Engineer: The target is an SDR family NAD(P)-dependent oxidoreductase from Stappiaceae.

Target sequence: MSKRIVITGGAAGIGRAIAERFLQDENRVAICDADPTAVAAFQTLYPQAIAKVADVTSEAGMETFFNDVETAWQSVDIVCANAGTGGPAGGIETLQYDDWQRCIATNVHGSFLTCRWAAKLMKKQGSGAIVLTSSTAGIMGYPLRSPYAAAKWAVVGMTKTLAMELGPHGIRVNAVCPGAVEGPRMDRIVANEAAARGVTEGEIRASYVTGVSMKTWVTAQDVANTVHFLASQAGNKISGQVLSIDGNTETLAP

Starting minibinder: VSDADLTEEDRYALHVIRMGDNDDFDDAQFANLRRLALGLVADNPELARPVQAIMDAIEELGRR

Predicted structure:
């Protein structure tokens, strides 16, 4: 039987990989994303999916998106609260308050709005699974990235608390913590540094993973496969867990 | 590509500069990253070209 999956931040990166992984199993997928170009491209590739432009920090905008989903489906099996932003970089004394606020709003308040809706709907159903996207920065320190780390730690706190609250209603809640994820953006950065240094791209890629036990990058598909597992029947007794997909990050300060 | 000669603070800066490829970077966040890059290069002039190459890529990726 096909499942109904909602993914925030679903038009690009990890969110898109999650959406595509569920679509491969002929499931029904709805995504939202703040980037209208990415949403349009997603809708073109997947005309049967629901794809809407929405900012996870806008309560009114998200209410509209959630109403569209409820009108189309009446129920939802899986919600992936995945939208996020990296926030500002710098020593804490150099950070601007507005930049801090935007990081917290997207990562924390956006997760709240999505989880609040999911909980209300899933309690009526007596079933559901919620997966939140945190980060390795949500379970360890990350120098020069304090807003992001604070936000991703808060997502872990939400995961643990909601798993307790929602468990009696047949709802599972887990978080995933991705490590260093490959992608076209990282490819450009790696290529530019390698050319400037006169070394191979492989040498530059190796330098990114010196703090990782397996000495490996991960793919968006690696993350999506774990999300799919957590949401599947195989994950039926897994709740309240925080699971890293990173090859074992020993430090974010290598 | 030897991080062994960097101070701990400079290694932190280099790591964050390399990982600063977030889609949501705006001009204010990029200004902070530029400050880190300038400090890193001031301490380590031999890194001027590779750091500039990284910053050029980030700036291009941040424009939509």
């Amino acid at each position: 039987m096909s499942k109904r999956i909602v993914i925030t931040g679903g038009a690009a990166g990890i969110g898109r990989a999650i959406a595509e992984r569920f679509l491969q199993d002929e499931n029904r997928v709805a995504i939202c994303d703040a980037d209208p170009t990415a949403v349009a491209a997603f809708q073109t590739l997947y005309p049967q999916a629901i794809a809407k432009v929405a900012d996870v920090t806008s309560e009114a905008g998200m209410e509209t998106f959630f109403n569209d989903v409820e009108t189309a489906w009446q129920s939802v099996d899986i919600v992936c609260a995945n939208a996020g932003t990296g926030g500002p970089a710098g020593g804490i004394e150099t950070l601007q308050y507005d930049d801090w606020q935007r990081c917290i709003a997207t990562n924390v308040h956006g997760s709240f709005l999505t989880c609040r809706w999911a909980a209300k709907l899933m309690k009526k159903q007596g079933s559901g699974a919620i997966v939140l996207t945190s980060s390795t920065a949500g379970i360890m320190g990350y120098p020069l990235r304090s807003p992001y780390a604070a936000a991703k730690w808060a997502v872990v706190g939400m995961t643990k608390t909601l798993a307790m609250e929602l468990g009696p209603h047949g709802i599972r809640v887990n978080a995933v913590c991705p490590g260093a994820v490959e992608g076209p953006r990282m490819d450009r950065i790696v290529a530019n540094e390698a050319a400037a240094r006169g070394v191979t791209e492989g040498e530059i890629r190796a330098s990114y993973v010196t703090g990782v036990s397996m000495k490996t990058w991960v793919t968006a598909q690696d993350v999506a496969n774990t999300v799919h597992f957590l949401a599947s029947q195989a994950g039926n007794k897994i709740s309240g867990q925080v699971l890293s997909i990173d090859g074992n990050t020993e430090t974010l300060a290598p | 590509v030897s991080d062994a000669d960097l101070t701990e603070e400079d290694r932190y800066a280099l790591h964050v500069i390399r990982m600063g490829d977030n889609d949501d970077f705006d001009d204010a966040q990029f200004a902070n990253l530029r400050r880190l890059a300038l400090g890193l290069v001031a301490d380590n002039p031999e890194l001027a070209r590779p750091v500039q190459a990284i910053m050029d890529a980030i700036e291009e990726l941040g424009r939509r």

Analyst: All the structures and binding changes here are computed, not measured.

Engineer: Does changing the binder's aspartate 24 to glutamate, phenylalanine 25 to methionine and arginine 35 to proline help or harm binding?

Analyst: Neither, really, by prediction. Loop residue Asp24 hydrogen-bonds to the target's Thr85, while the longer glutamate only grazes that stretch. Position 25 has no steady contact either way, and position 35, in helix 2, loses only a faint one. The starting design remains the parent.

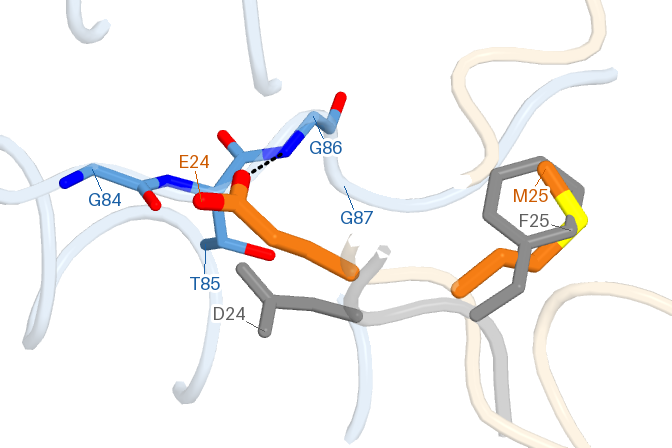
Aspartate 24 to glutamate and phenylalanine 25 to methionine near target residues Gly84 to Gly87, with old side chains gray, new ones orange and the target blue. The close-ups each come from a single predicted structure, whose polar contacts are dashed; the text follows the consensus of the predictions, so the two can differ.

Engineer: Is the binder improved by aspartate 24 to tyrosine?

Analyst: It appears not; predicted binding is far worse, with no reliable pose. Since glutamate seems tolerated, the bulky ring may simply not fit beside the target's Thr85.

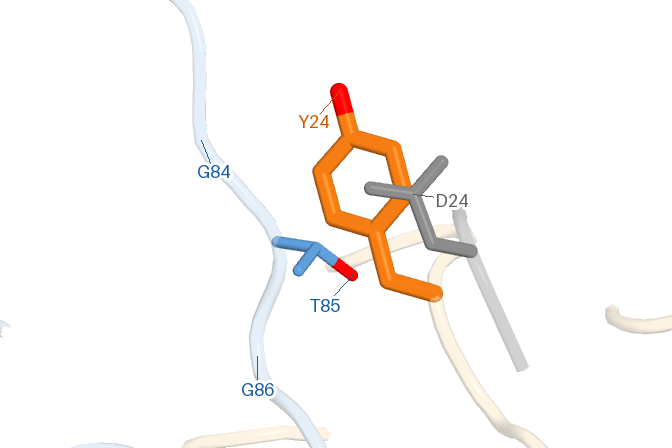
Aspartate 24 to tyrosine, overlaid on the parent's pose near target Gly84, Thr85 and Gly86.

Engineer: Should I expect a boost from arginine 18 to aspartate, aspartate 23 to glutamate and arginine 64 to histidine?

Analyst: No, expect a steep decline and no dependable pose. Arg18, in helix 1, forms a salt bridge with the target's Glu193, hydrogen-bonds to Ser207 and rests on Tyr208. Reversing its charge is the likeliest cause, as the other two residues hardly reach the target, but it isn't isolated.

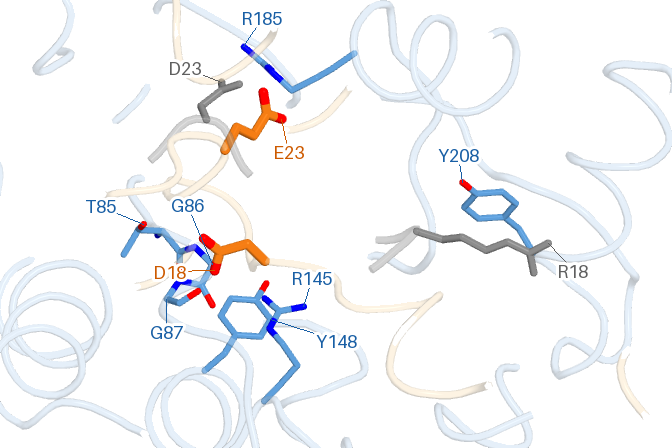
Arginine 18 to aspartate and aspartate 23 to glutamate, overlaid on the parent's pose near target Gly86, Arg185 and Tyr208.

Engineer: Is binding preserved with aspartate 24 to asparagine?

Analyst: Yes, essentially preserved in the prediction. The similarly sized amide only brushes the target's Thr85, so neither the hydrogen bond nor the negative charge seems essential. The parent stays.

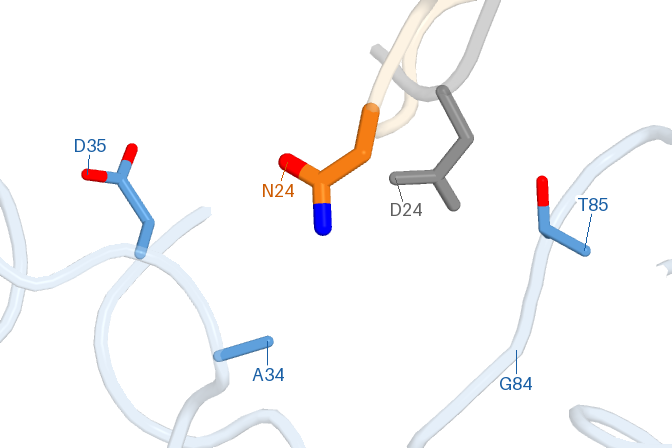
Aspartate 24 to asparagine near target Gly84 and Thr85.

Engineer: True or false: arginine 11 to phenylalanine, aspartate 23 to tyrosine and alanine 28 to serine together change binding very little.

Analyst: False; predicted binding deteriorates sharply, leaving no trustworthy pose. The original residues only skim the target's Pro254, Arg185 and Asp99, respectively, so lost contacts don't explain it. The new aromatic rings may be hard to accommodate.

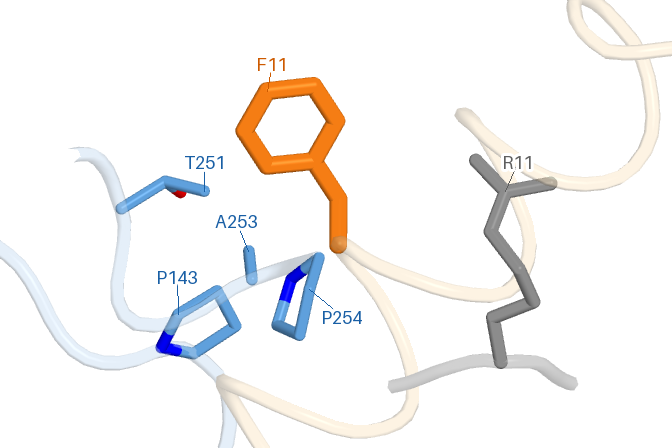
Arginine 11 to phenylalanine, overlaid on the parent's pose near target Pro143, Ala253 and Pro254.

Engineer: With arginine 11 to glutamine, arginine 18 to lysine and alanine 53 to glutamate, does the mutant bind more tightly than the parent?

Analyst: No, it is predicted to bind far less tightly, without a settled pose. Lysine keeps Arg18's charge but lacks its reach and hydrogen-bonding range. Ala53, in helix 3, lies against the target's Asn192, where glutamate could be crowded. Either might matter, and position 11 isn't excluded.

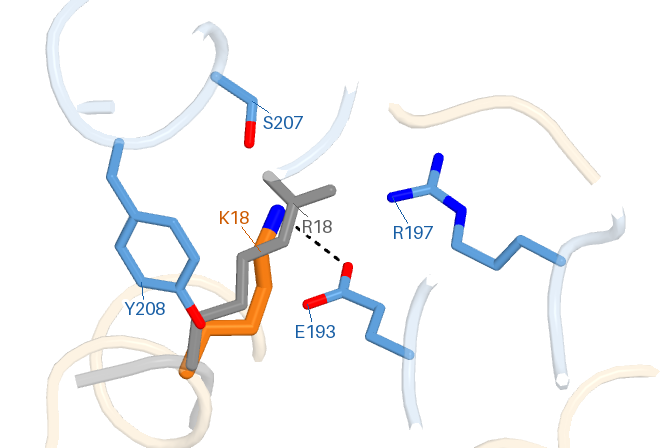
Arginine 18 to lysine near target Glu193, Arg197, Ser207 and Tyr208.

Engineer: Tell me plainly whether aspartate 21 to leucine, asparagine 32 to serine and leucine 61 to glutamate help or harm.

Analyst: They help, by prediction, and this mutant becomes the parent. In helix 2, Ser32 settles against the target's Pro88 and Ala89 and hydrogen-bonds to the Ala89 backbone, where asparagine made only glancing contact. Glu61, in helix 3, keeps leucine's packing on the target's Arg185 and Arg188 and complements their charge. Position 21 gives up packing on Met186, while binder loop residues 22 to 24 gain hydrogen bonds. No single substitution can take the credit.

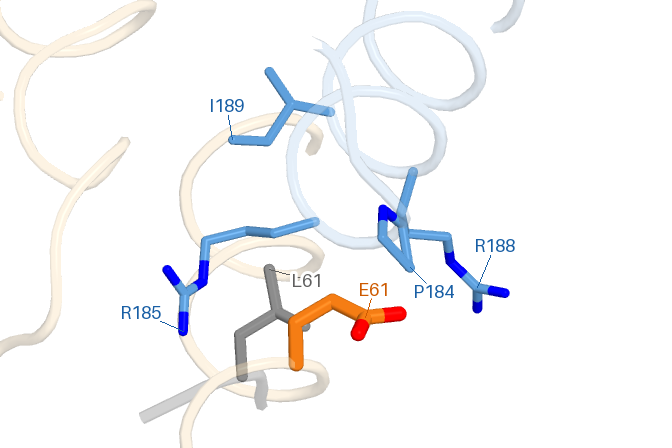
Leucine 61 to glutamate near target Pro184, Arg185, Arg188 and Ile189.

Engineer: Is the new parent improved by leucine 36 to alanine?

Analyst: It appears not; predicted binding falls steeply and the pose becomes uncertain. Leu36 extends from helix 2 onto the target's Ala89 and Leu144. A methyl group is probably too small to cover that hydrophobic patch.

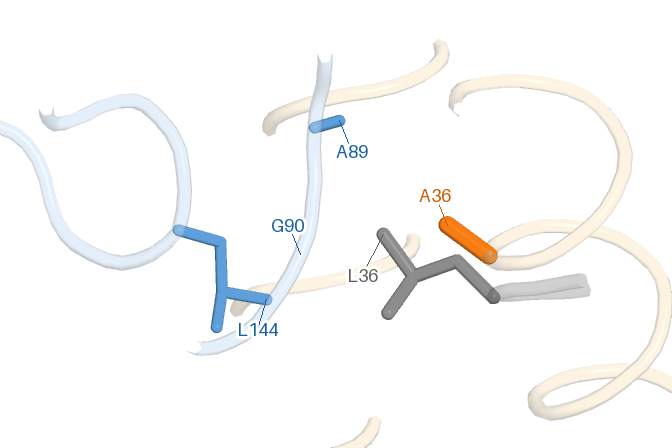
Leucine 36 to alanine near target Ala89, Gly90 and Leu144.

Engineer: Should arginine 11 to isoleucine, alanine 13 to aspartate and glutamine 29 to threonine boost binding?

Analyst: No, expect a decline. Thr29, in helix 2, packs on the target's Gly87 and Pro88 but loses glutamine's hydrogen bond to the Gly87 backbone. Asp13 puts a charge near the target's hydrophobic Leu144, and Ile11 makes no lasting contact. The blame can't be apportioned.

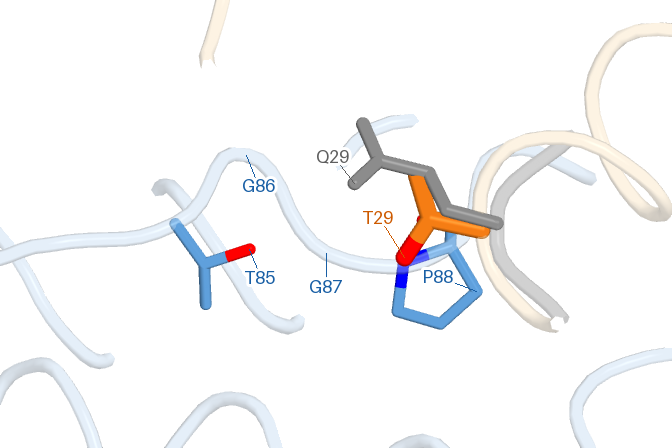
Glutamine 29 to threonine near target residues Thr85 to Pro88.

Engineer: Is binding preserved with glutamate 61 to glycine?

Analyst: Yes, it is predicted to be about the same, and the parent keeps Glu61. Glycine gives up nearly all the packing on the target's Arg185 and Arg188, which suggests this side chain is dispensable and may not explain the earlier gain.

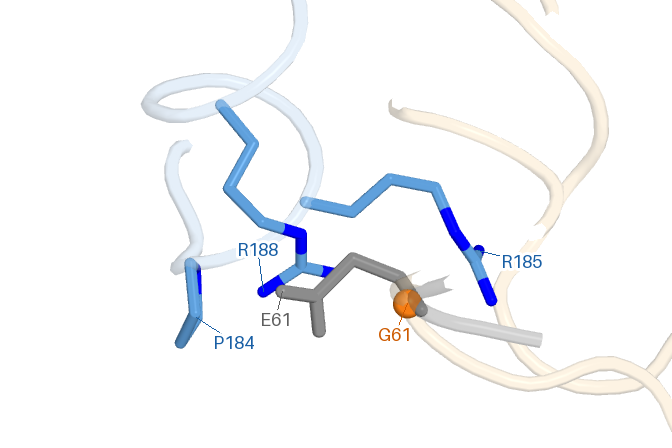
Glutamate 61 to glycine near target Pro184, Arg185 and Arg188.

Engineer: True or false: isoleucine 54 to histidine changes binding very little.

Analyst: False; modelled binding deteriorates badly. Ile54, in helix 3, packs on the target's Ile189 and Glu193. Histidine still touches both and adds a hydrogen bond to the Glu193 backbone, but the binder's Tyr12 and His15 lose packing across the interface. A polar ring may seat the whole binder less well.

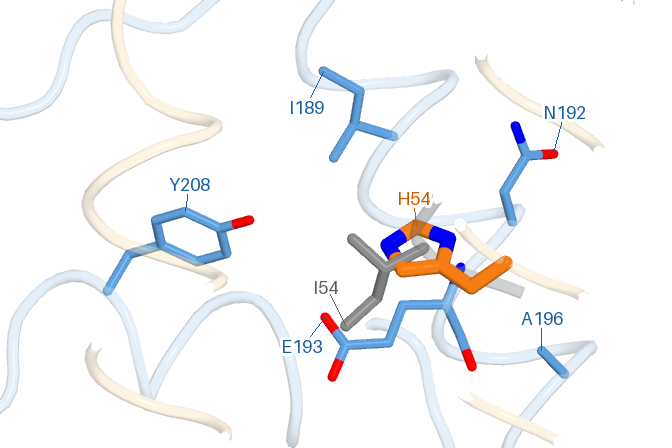
Isoleucine 54 to histidine near target Ile189, Asn192 and Glu193.

Engineer: Do serine 32 to methionine, leucine 47 to tryptophan and alanine 57 to valine give tighter binding than the parent?

Analyst: No, much weaker, by prediction. Met32 reaches the target's Leu95 but loses the hydrogen bond to Ala89. In helix 3, Trp47 leans on the target's Arg197, and Val57 meets Arg188, Ile189 and Asn192 as alanine does. All are larger, so crowding is plausible, though none is tested alone.

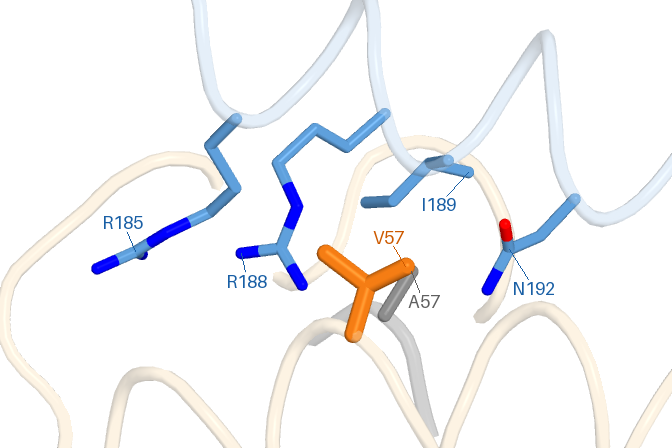
Alanine 57 to valine near target Arg185, Arg188, Ile189 and Asn192.

Engineer: Does isoleucine 54 to arginine help or harm?

Analyst: It harms predicted binding greatly. Arginine gains a salt bridge with the target's Glu193 but leaves Ile189, the pose shifts, and the binder's Tyr12 and His15 again lose packing. Together with histidine, this suggests that a compact hydrophobic side chain matters more here than an added polar bond.

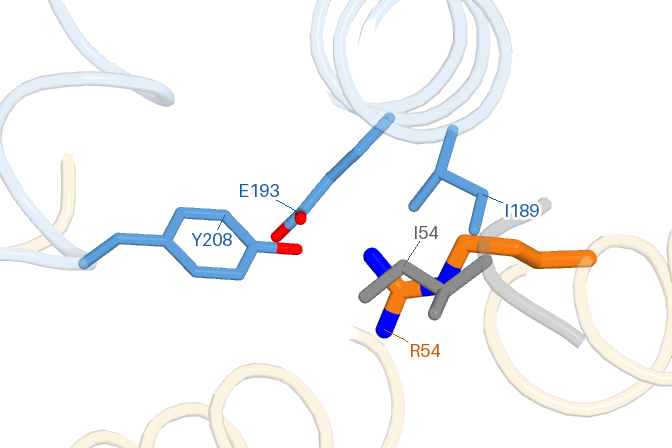
Isoleucine 54 to arginine near target Ile189, Glu193 and Tyr208.

Engineer: Is the binder improved by leucine 21 to lysine, aspartate 23 to glutamine and leucine 36 to isoleucine?

Analyst: It appears not; computed binding is far worse. Ile36 keeps contact with the target's Ala89 but misses Leu144, echoing the alanine result. Gln23 loses aspartate's hydrogen bond to the target's Tyr148, and Lys21 brings a positive charge near Arg185. Any of these could contribute.

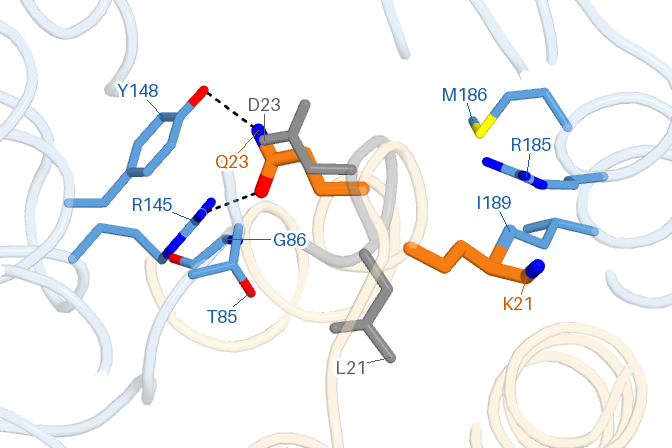
Aspartate 23 to glutamine and leucine 21 to lysine near target Gly86, Tyr148 and Arg185.

Engineer: Should I expect tyrosine 12 to lysine to boost binding?

Analyst: No, expect no real change, so Tyr12 stays. From helix 1 it packs on the target's Pro143, Leu144 and Ala253. Lysine loses only Leu144, so its long carbon chain apparently stands in for the ring.

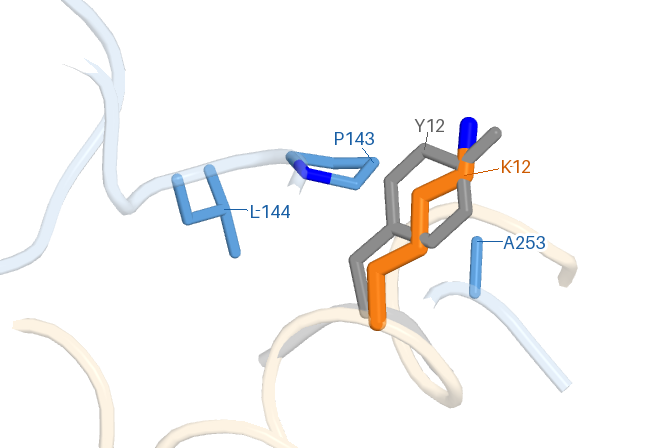
Tyrosine 12 to lysine near target Pro143, Leu144 and Ala253.

Engineer: Is binding preserved with glutamine 29 to asparagine?

Analyst: Preserved and improved, by prediction, making this the parent. The shorter amide packs on the target's Gly87 and Pro88 instead of Gly86 and Gly87. It loses the hydrogen bond to Gly87, and binder residues 22 to 24 lose their earlier gains. Thr29 packs similarly in a mutant that fares worse, so the contacts don't explain the improvement.

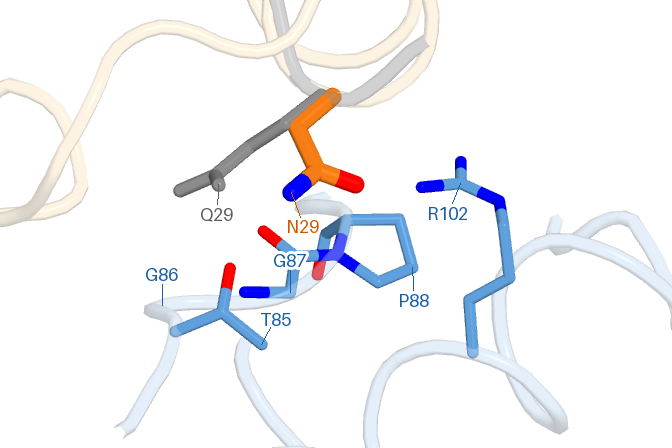
Glutamine 29 to asparagine near target Gly86, Gly87, Pro88 and Arg102.

Engineer: True or false: aspartate 24 to tyrosine, serine 32 to valine and arginine 64 to phenylalanine change binding very little.

Analyst: False; predicted binding drops sharply, and no convincing pose emerges. Tyr24 does this alone in the starting design, so it may suffice here. Valine also lacks Ser32's hydroxyl for bonding to the target's Ala89, while Arg64 has no steady contact to lose.

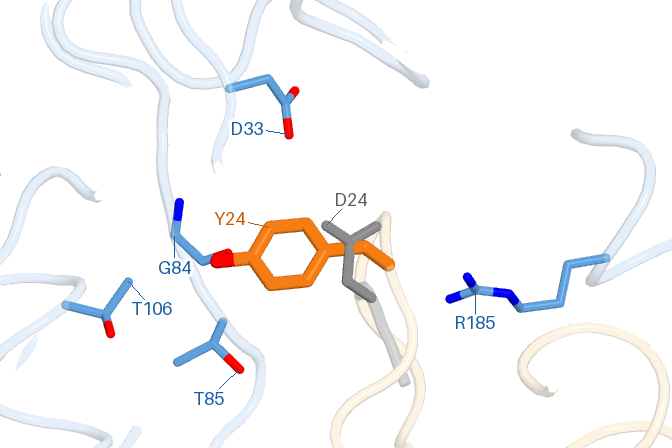
Aspartate 24 to tyrosine near target Gly84, Thr85 and Arg185.

Engineer: Which design comes out best overall?

Analyst: The one carrying Leu21, Asn29, Ser32 and Glu61. It has a confidently modelled interface and is predicted to bind far better than the starting design.

Final sequence: VSDADLTEEDRYALHVIRMGLNDDFDDANFASLRRLALGLVADNPELARPVQAIMDAIEEEGRR

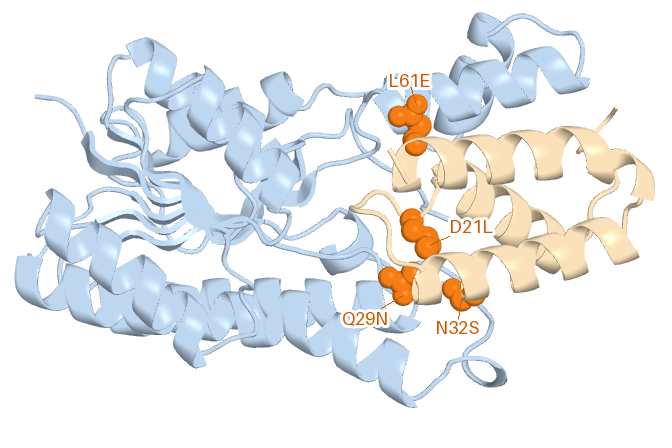
The final complex, with the target pale blue, the binder pale orange and the changed side chains as orange spheres.

Engineer: What does this target want from a binder?

Analyst: The predictions most clearly favor hydrophobic packing, with the binder's Leu36 on the target's Leu144 and Ile54 on Ile189. They also favor Asn29 against the target's Gly87 and Pro88. Less certainly, since the substitutions come in groups, they favor Arg18 facing the target's Glu193 and Ser207, a small hydrogen-bonding residue at 32, and alanines at 53 and 57.

Binder positions 12 and 61 look more forgiving, even though Glu61 forms a salt bridge with the target's Arg188 in the final model. The predictions argue against tyrosine at 24, shrinking Leu36, and trading Ile54's hydrophobic fit for a hydrogen bond or salt bridge.